Q: The target is the ribosomal silencing factor RsfS from Peptostreptococcaceae: MQTREKLKAIYKVLDEKLAKDIKVLNIEKISSVADYFVIASGSSLRQVTALEDAVNDELAKYGENPRSVEGKVSATWILMDYGDIVVNIFEPDVRQTYNLERLWVDAKVEDMETVQA

The starting binder is an antibody Fv, numbered sequentially along each chain: VH: EVKLQQSGAELVMPGASVKMSCKASGYTFAYFFMHWVKQRPGQGLEWIGAIFPGFGEPSYNQKFKGKATLTVDESSSTAYMQLSSLTSEDSAVYYCARLTTGGSYWGQGTTLTVSS VL: DIVMTQSQKFMSTSVGDRVSVTCKASQNIRYLLAWYQQKPGQSPKALIYSASNRDSGVPDRFTGSGSGTDFTLTISNVQSEDLAKYFCQQFLQFPLTFGGGTKLEIK

The two are predicted to dock like this:
């Protein structure tokens, strides 16, 4: 599955499952570790878990599985590493504590309306 | 297994600088903050700062701005802390730690002694 | 900065007792609190995350409770190996801050 197709699938399922404040950061020119960071919030620890399950199930339909998943037990910050795309699902206060978006000030924020097209 | 292996004890003179290391294994180094914490003998814990490997500016406790400099080497999964203009107040054990709201892992500590 | 206060610097107890270590935050931190155990000569060890969840391998006799500003670590059926200093730490915002610690002594 191409990176852009995975990104569309991830964004779509997060949006359909009512994730909050979904941001897609293009980091391919800034970082050697991944091409995209996807950042989203669940309104509760249960929703954070549900969002992780939904992303996992959606990409599994295409034979895409994460290389690793961290933080699922606590569900305060779940990280799903797909290699080229890293999906971060946060509880809202934890997201603000770490403020990953601020660290990526030079990253291009993707317009997902354009990506979906 | 998450493991944080810190460099050995340091004995230094006042006014010098020291750079200590923390080698991470058992997880993807680039995706988690590395924190540094100071503990003076018989004292509590003070957060020095954190760095997100691979990019971005470190976040510092205001108390340690100008004293501590945090860096990383992604290729070796190693975090570094440099302490400058050392005084006896800097004599402490320094920990690297991966601190998360869902669990934490600590290095074994590096003892710094600034000779009087 | 969020101040974390552990008013009990020392506590003395006997094997088999139940003790409670308290921690107070200077503002509402919801459940974003961790507890650590530090035995003499060792680095801190995670006990409790998110106020009430035991970390992996932590015995059931360690129980975290509380939310908002008032938090408690309860050790039931105290064992001799529980001789340690216990610290709370908030995760709401940087700088991360720790309580001053409570040293548990076993008679």
């Amino acid at each position: 599955m191409q990176t852009r197709e995975k990104l569309k699938a991830i964004y779509k399922v997060l949006d359909e499952k009512l994730a909050k404040d979904i941001k897609v950061l293009n980091i391919e020119k800034i970082s050697s570790v991944a091409d995209y960071f996807v950042i989203a919030s669940g309104s509760s620890l249960r929703q954070v878990t549900a969002l992780e399950d939904a992303v996992n199930d959606e990409l599994a339909k295409y034979g895409e599985n994460p290389r690793s998943v961290e933080g699922k037990v606590s569900a305060t910050w779940i990280l799903m590493d797909y290699g080229d795309i890293v999906v971060n699902i946060f509880e809202p206060d934890v997201r603000q504590t770490y403020n990953l978006e601020r660290l990526w000030v030079d990253a291009k924020v993707e317009d997902m309306e354009t990506v979906q097209a | 297994e998450v493991k944080l292996q810190q460099s050995g004890a340091e004995l230094v003179m006042p006014g010098a600088s020291v750079k200590m290391s923390c080698k991470a294994s058992g997880y993807t180094f680039a995706y988690f903050f590395m924190h540094w914490v100071k503990q003076r003998p018989g004292q509590g814990l003070e957060w020095i700062g954190a760095i997100f490997p691979g990019f971005g500016e470190p976040s510092y406790n205001q108390k340690f701005k100008g004293k501590a400099t945090l860096t990383v080497d992604e290729s070796s999964s190693t975090a570094y802390m440099q302490l400058s203009s050392l005084t006896s107040e800097d004599s402490a054990v320094y920990y690297c730690a991966r601190l998360t709201t869902g669990g934490s892992y600590w290095g074994q500590g590096t003892t710094l002694t600034v000779s009087s | 900065d969020i101040v974390m206060t552990q008013s009990q610097k020392f506590m003395s107890t006997s094997v088999g007792d139940r003790v409670s270590v308290t921690c107070k935050a200077s503002q509402n931190i919801r459940y974003l609190l961790a507890w650590y155990q530090q035995k003499p000569g060792q680095s801190p060890k995670a006990l409790i995350y998110s106020a009430s969840n035991r970390d992996s391998g932590v015995p059931d006799r360690f129980t975290g409770s509380g939310s908002g500003t008032d938090f408690t670590l309860t050790i039931s059926n105290v064992q001799s190996e529980d001789l340690a200093k216990y610290f709370c730490q908030q995760f709401l915002q940087f700088p991360l801050t720790f309580g001053g610690g409570t040293k548990l002594e076993i008679k």

How does it sit on the target?

A: All structures and binding outcomes here are computed rather than measured. VH Tyr31, Phe33, Phe52 and Phe55 cover a hydrophobic patch that includes target Phe37, Tyr98, Leu100, Leu103 and Trp104. VL Arg30 forms salt bridges with target Glu91 and Asp93, while the CDR-L3 backbone hydrogen-bonds to target Thr97.

Q: What's the verdict on VH p.Phe33Leu?

A: This CDR-H1 ring rests against target Tyr98, Leu100 and Leu103. The edit is unfavourable, with weaker predicted binding. The variant cannot be placed reliably, but leucine may fill the patch less well.

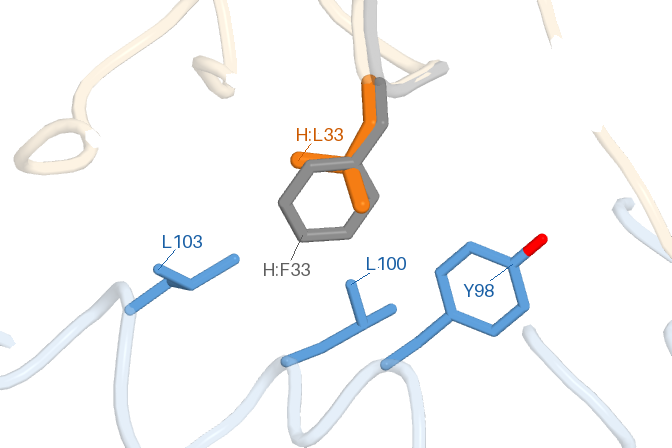
VH p.Phe33Leu, with the old side chain gray, the new one orange, and target Tyr98, Leu100 and Leu103 blue. Each close-up shows one of several predicted models, with close polar atoms joined by dashes; the discussion ignores those that don't recur across predictions.

Q: Consider VH p.Phe32Lys. Does it raise, lower or preserve binding?

A: Phe32, also in CDR-H1, touches target Glu70. Predicted binding is preserved, and the start remains the running best. Lysine adds a salt bridge to Glu70, perhaps offset by the cost of stripping water from the charges.

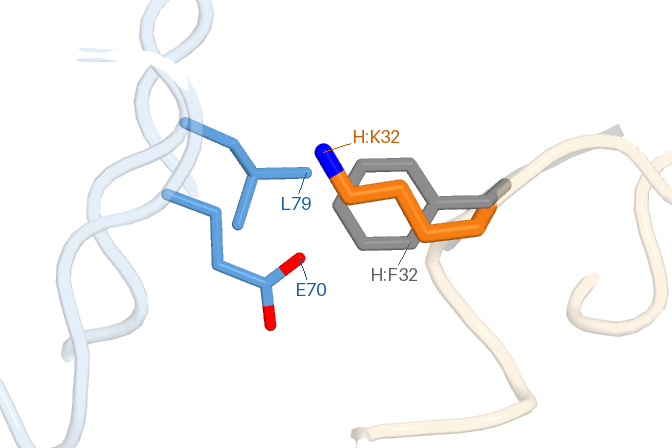
VH p.Phe32Lys beside target Glu70 and Leu79.

Q: Is the binder improved by VH p.Phe32Ser + VL p.Leu32Val + VL p.Phe94Tyr?

A: VH Phe32 meets target Glu70, VL Leu32 grazes target Asp93 and Val94, and VL Phe94 lies against target Thr97 and Tyr98. Predicted binding worsens greatly. No dependable structure emerges, and no single edit can be blamed.

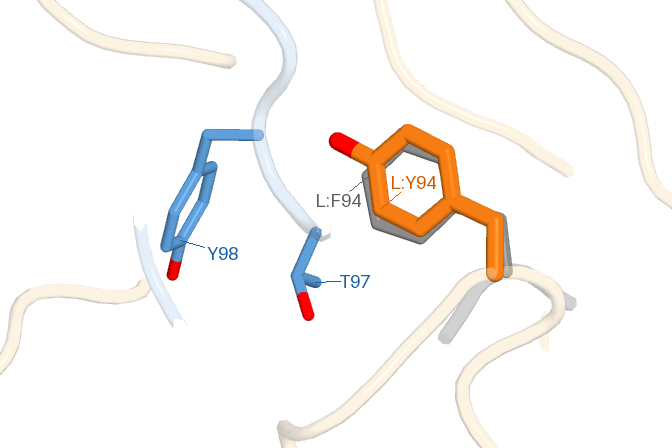
VL p.Phe94Tyr beside target Thr97 and Tyr98.

Q: Characterise the effect of VH p.Phe52Leu + VH p.Gly54Ala.

A: In CDR-H2, Phe52 contacts target Phe37, Leu100 and Leu103, while Gly54 has no lasting partner. The effect is favourable: predicted binding improves, making this the running best. Leu52 only brushes target Leu100, Ala54 skims target Ile30 and Ser31, and VH Phe33 gains target Trp77. This variant alone cannot say which edit helps.

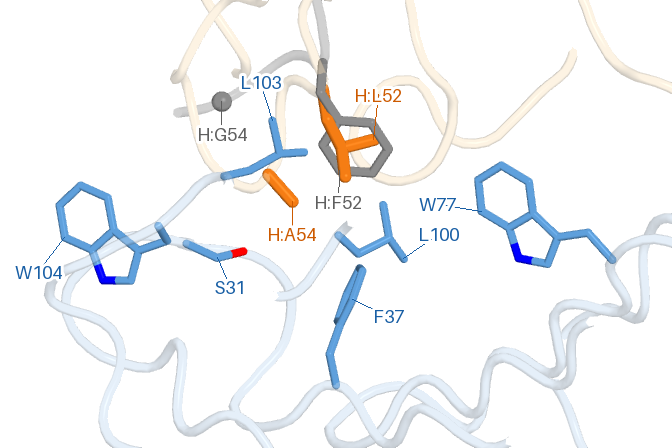
VH p.Phe52Leu + VH p.Gly54Ala near target Ser31, Phe37, Trp77 and Leu100.

Q: What's the verdict on the reversion VH p.Leu52Phe?

A: Leucine scarcely reaches target Leu100. Reverting is very favourable, with much stronger predicted binding. The ring meets target Phe37, Trp77 and Leu100, probably filling space that leucine leaves empty. This new running best differs from the start only by VH Ala54, which therefore earns the net gain, possibly by steadying the loop.

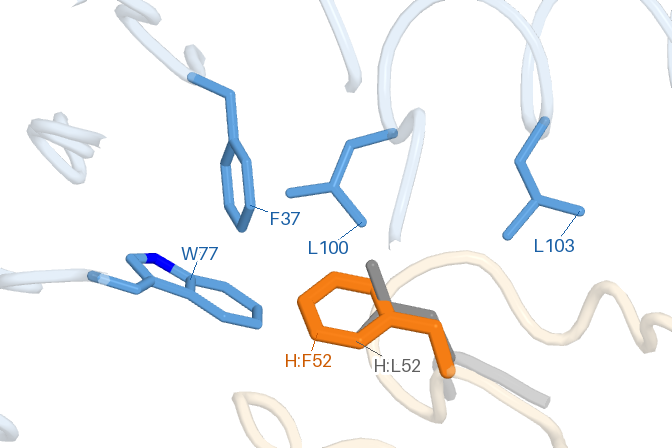
VH p.Leu52Phe among target Phe37, Trp77, Leu100 and Leu103.

Q: Does VH p.Phe33Lys raise, lower or preserve binding?

A: Phe33 now nestles among target Trp77, Tyr98, Leu100 and Leu103. Lysine lowers predicted binding sharply. Its placement is uncertain, but burying a charge among these residues is probably costly.

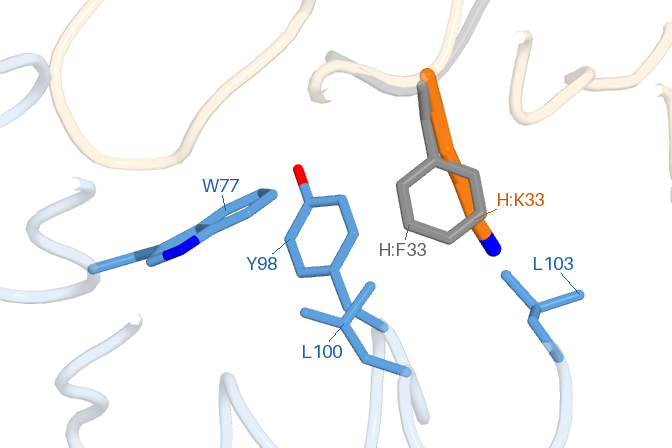
VH p.Phe33Lys among target Trp77, Tyr98, Leu100 and Leu103.

Q: Is the binder improved by VH p.Glu57Trp?

A: Glu57, in CDR-H2, leans on target Leu103. Predicted binding hardly changes, so glutamate stays. Tryptophan also reaches target Ile30 and Trp104, but the wider contact brings no clear benefit.

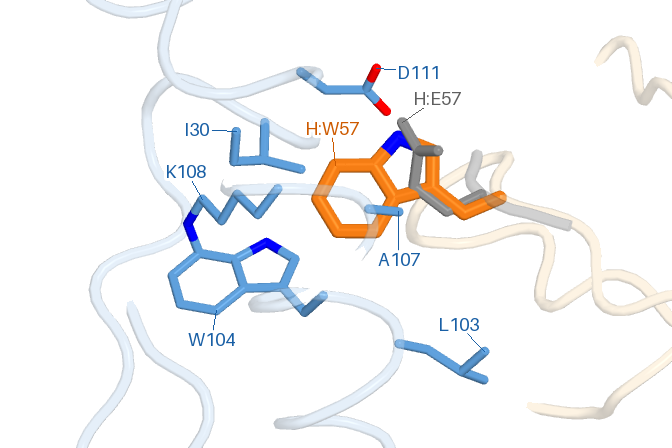
VH p.Glu57Trp near target Ile30, Leu103 and Trp104.

Q: Characterise the effect of VH p.Phe52Pro.

A: The ring sits against target Phe37, Trp77 and Leu100. The effect is unfavourable: predicted binding suffers badly. There is no trustworthy structure to inspect, though proline removes the aromatic surface and may distort the loop.

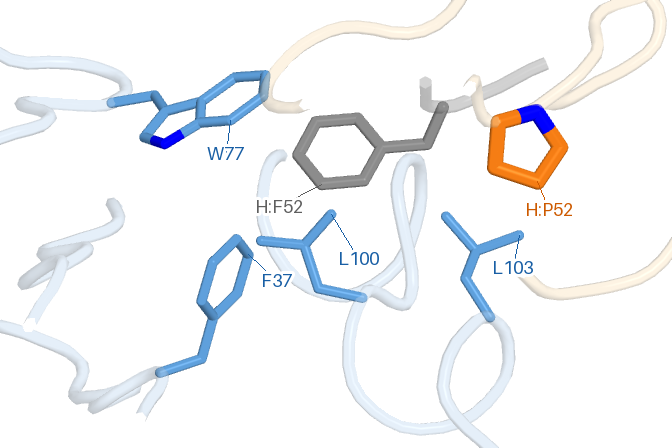
VH p.Phe52Pro among target Phe37, Trp77, Leu100 and Leu103.

Q: What's the verdict on VH p.Thr101Val?

A: This CDR-H3 threonine touches and hydrogen-bonds to target Thr76. The verdict is favourable: predicted binding improves, and valine joins the running best. It loses the bond but keeps the contact and reaches target Val94, suggesting that the site suits a nonpolar group of similar size. Elsewhere, VH Glu57 now lies near the like charges of target Asp106 and Glu110.

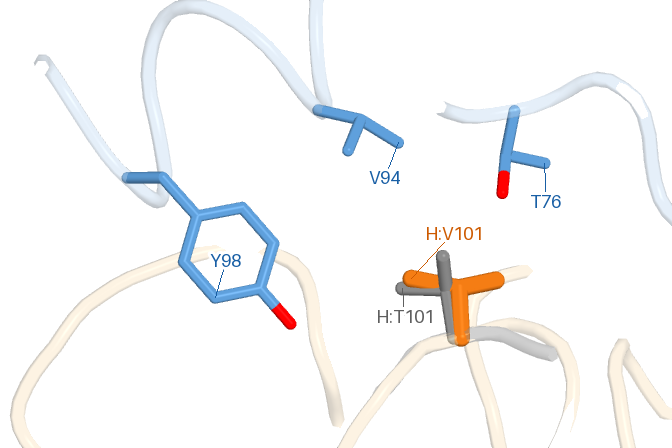
VH p.Thr101Val beside target Thr76, Val94 and Tyr98.

Q: Consider VL p.Phe91Ser + VL p.Leu92His. Does binding rise, fall or hold?

A: Both CDR-L3 residues hydrogen-bond through the backbone to target Thr97, and Leu92 touches target Asp93. Predicted binding falls steeply. His92 keeps leucine's contacts, whereas Ser91 loses its bond, and backbone bonds from VH to target Ser31 and Tyr98 disappear. Losing the ring may unsettle the interface, though the edits are not separated.

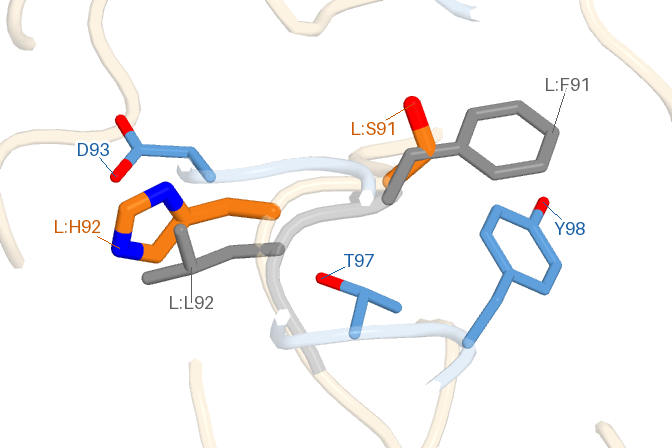
VL p.Phe91Ser + VL p.Leu92His near target Asp93, Thr97 and Tyr98.

Q: Is the binder improved by VH p.Phe32His + VH p.Phe33Ile?

A: Phe32 adjoins target Glu70, and Phe33 meets target Trp77, Tyr98, Leu100 and Leu103. It appears not; predicted binding is far worse. His32 adds a hydrogen bond to Glu70, but Ile33 loses the leucines. That loss is a plausible cause, consistent with the other replacements of Phe33.

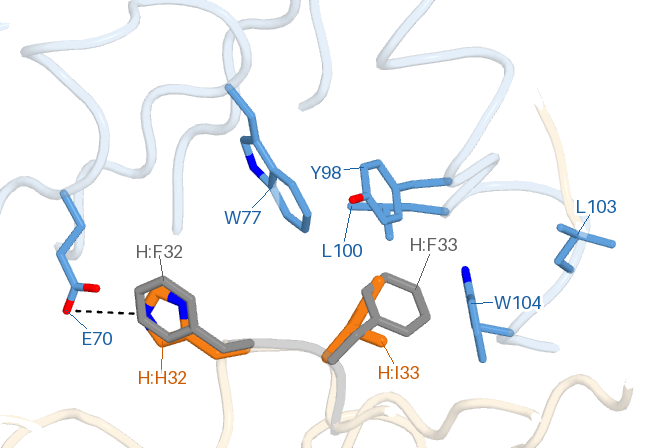
VH p.Phe32His + VH p.Phe33Ile near target Glu70, Trp77, Tyr98, Leu100 and Leu103.

Q: Characterise the effect of VL p.Leu92Arg.

A: Leu92 contacts target Asp93, with a backbone bond to target Thr97. The effect is unfavourable: predicted binding suffers. Arginine keeps those interactions, adding a salt bridge to Asp93 and a hydrogen bond to target Gln96, so its contacts do not explain the decline.

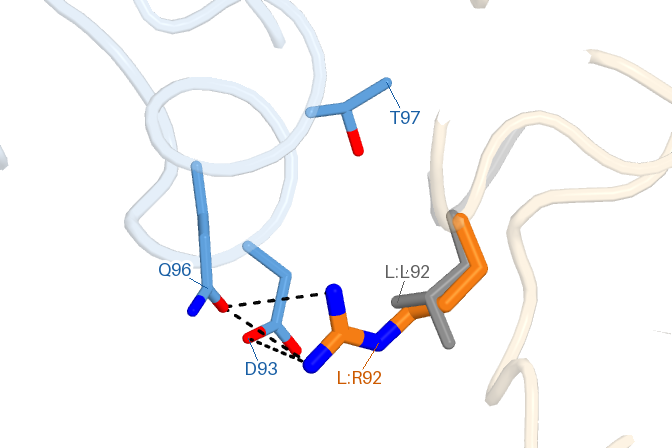
VL p.Leu92Arg beside target Asp93, Gln96 and Thr97.

Q: What's the verdict on VH p.Ser104Ile?

A: This CDR-H3 serine has no consistent contact with the target. The edit is very unfavourable, with much weaker predicted binding. Isoleucine finds no partner either, but CDR-H1 contacts shift and VH Ala54 loses its backbone bond to target Ser31, suggesting an indirect effect.

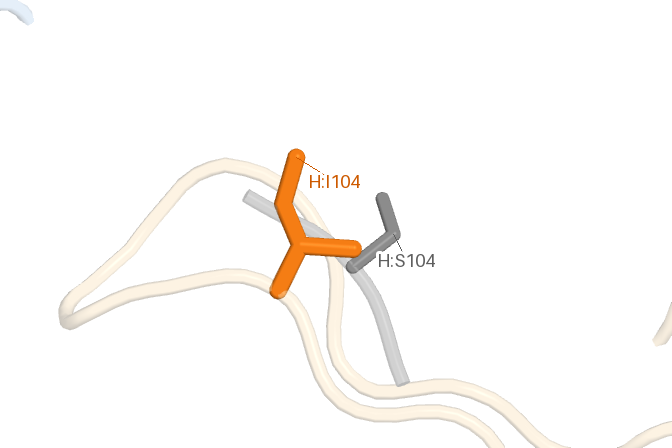
VH p.Ser104Ile, with no target residue near enough to draw.

Q: Consider VH p.Gly103Asp + VH p.Ser104Ile + VL p.Leu92Arg. Does it raise, lower or preserve binding?

A: Neither VH residue engages the target steadily, while VL Leu92 meets target Asp93 and Thr97. The combination raises predicted binding, and all three edits enter the running best. Arg92 again bonds to target Asp93 and Gln96. VH Val101 loses target Val94 but gains a backbone bond to target Ser74, and VL Leu32 picks up Val94.

VH Asp103 sits near target Glu70, a like charge that should repel it. Since the other two edits each hurt alone, CDR-H3 may settle differently in this combination. Asp103 is never tried by itself, so it cannot take the credit.

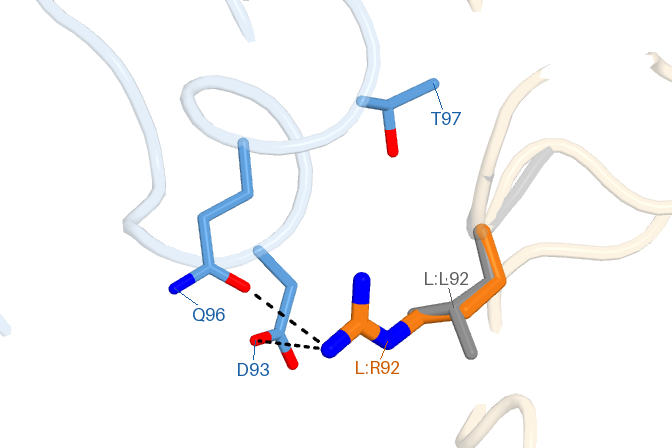
VL p.Leu92Arg in the combined variant, beside target Asp93, Gln96 and Thr97.

Q: Is the binder improved by VH p.Phe52His + VL p.Phe91Val?

A: VH Phe52 meets target Phe37, Trp77 and Leu100, and VL Phe91 has its backbone bond to target Thr97. Predicted binding worsens greatly. His52 merely grazes target Leu100 and Leu103, while Val91 loses the bond and just brushes target Val94. Either loss could contribute.

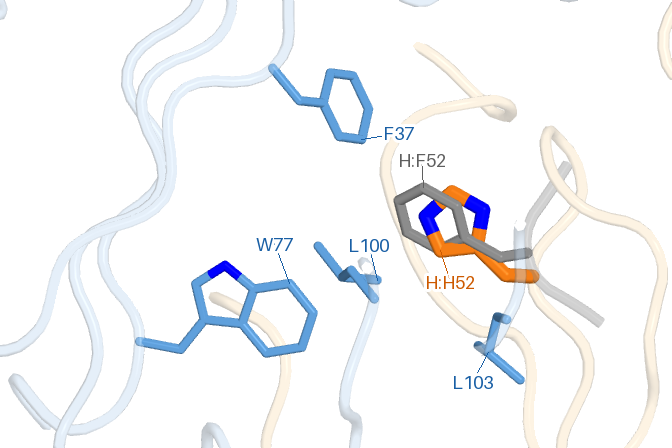
VH p.Phe52His among target Phe37, Trp77, Leu100 and Leu103.

Q: Characterise the effect of VL p.Phe91Leu.

A: Phe91 holds target Thr97 through the backbone. The effect is unfavourable: predicted binding weakens. Leucine retains that bond, but VH contacts rearrange, and VH Ala54 loses its bond to target Ser31. The ring may help position the surrounding loops.

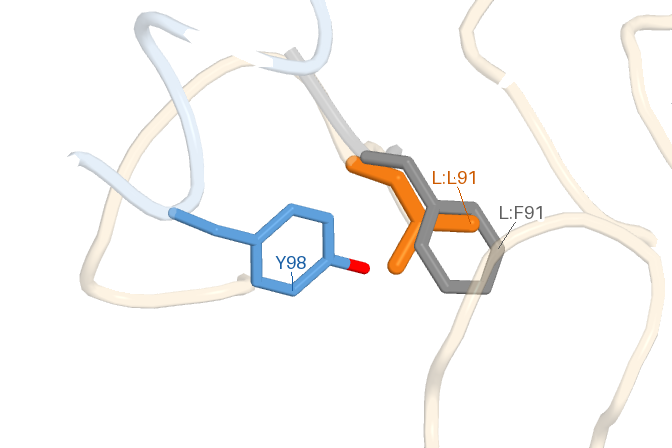
VL p.Phe91Leu beside target Tyr98.

Q: What's the verdict on VH p.Ala30Ser + VL p.Tyr31Phe?

A: Ala30 in CDR-H1 touches target Val33, and Tyr31 in CDR-L1 touches target Leu45. The verdict is neutral: predicted binding is about the same, and the running best stands. Those contacts survive and VL Phe31 adds target Thr76 and Glu91, perhaps balanced by the loss of VH Ala54's bond to target Ser31.

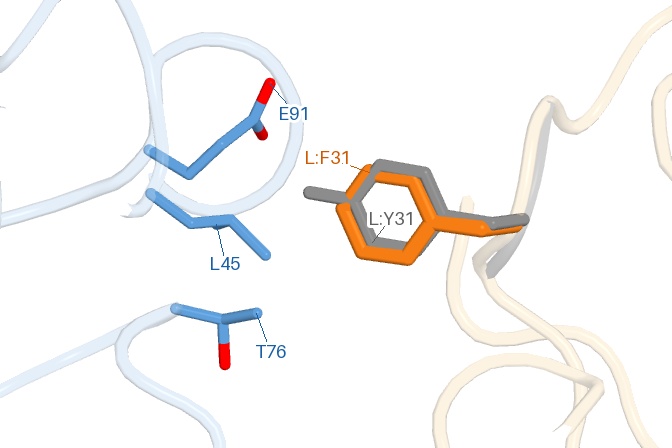
VL p.Tyr31Phe near target Leu45, Thr76 and Glu91.

Q: Does VH p.Phe55Trp + VL p.Arg92Ala raise, lower or preserve binding?

A: Phe55 in CDR-H2 lies among target Ile27, Ile30, Phe37, Leu100, Leu103 and Trp104, and Arg92 bonds to target Asp93, Gln96 and Thr97. The pair lowers predicted binding. Trp55 keeps most of the packing and hydrogen-bonds to the backbone of target Leu100, while Ala92 retains only the backbone bond to Thr97. Lost arginine contacts or tryptophan's bulk could be responsible.

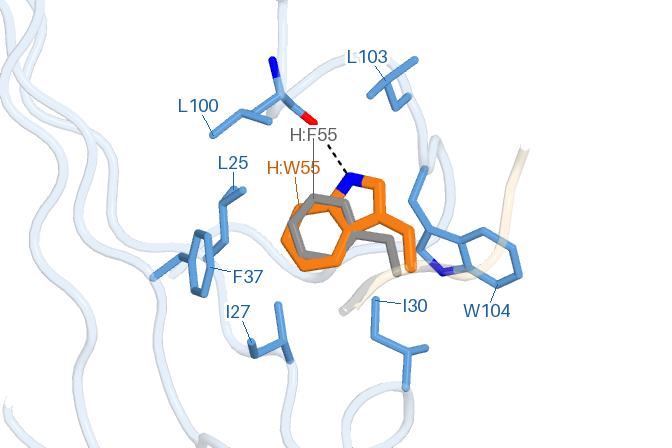
VH p.Phe55Trp among target Ile27, Ile30, Phe37, Leu100, Leu103 and Trp104.

Q: Which design comes out best overall?

A: The one carrying VH p.Gly54Ala + VH p.Thr101Val + VH p.Gly103Asp + VH p.Ser104Ile + VL p.Leu92Arg. It is predicted to bind far better than the start, with a confidently modelled interface. Its sequence is: VH: EVKLQQSGAELVMPGASVKMSCKASGYTFAYFFMHWVKQRPGQGLEWIGAIFPAFGEPSYNQKFKGKATLTVDESSSTAYMQLSSLTSEDSAVYYCARLTVGDIYWGQGTTLTVSS VL: DIVMTQSQKFMSTSVGDRVSVTCKASQNIRYLLAWYQQKPGQSPKALIYSASNRDSGVPDRFTGSGSGTDFTLTISNVQSEDLAKYFCQQFRQFPLTFGGGTKLEIK

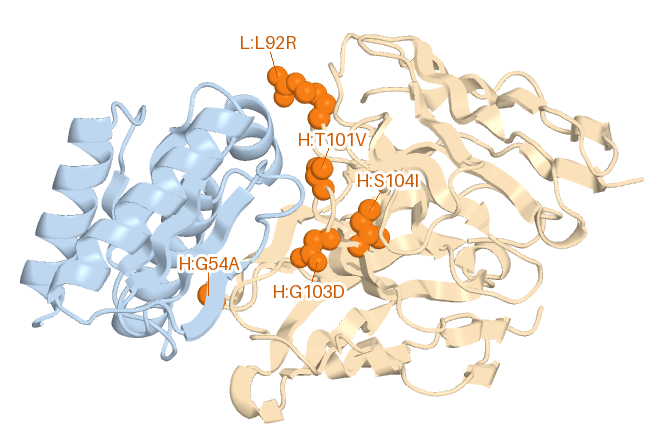
The whole final complex, with the target pale blue, the binder pale orange and side chains that differ from the start as orange spheres.

Q: What does this target want from a binder?

A: The predictions favour aromatic rings over the hydrophobic patch around target Phe37, Trp77, Tyr98, Leu100 and Leu103. The evidence is clearest for phenylalanine at VH 33 and 52. VH Tyr31 and Phe55 also make broad contact, though no variant isolates them. Small nonpolar side chains are favoured at VH 54 and 101, alanine and valine respectively.

On VL, the predictions favour keeping Phe91, in the loop whose backbone bonds to target Thr97. VL Arg30 and Arg92 complement the acidic area around target Asp93, but VL Arg92 and VH Ile104 are favoured only in combination with each other and VH Asp103.

They argue against smaller or charged replacements for VH Phe33, VH Phe52 and VL Phe91, and against assuming that an added salt bridge or a larger ring strengthens binding.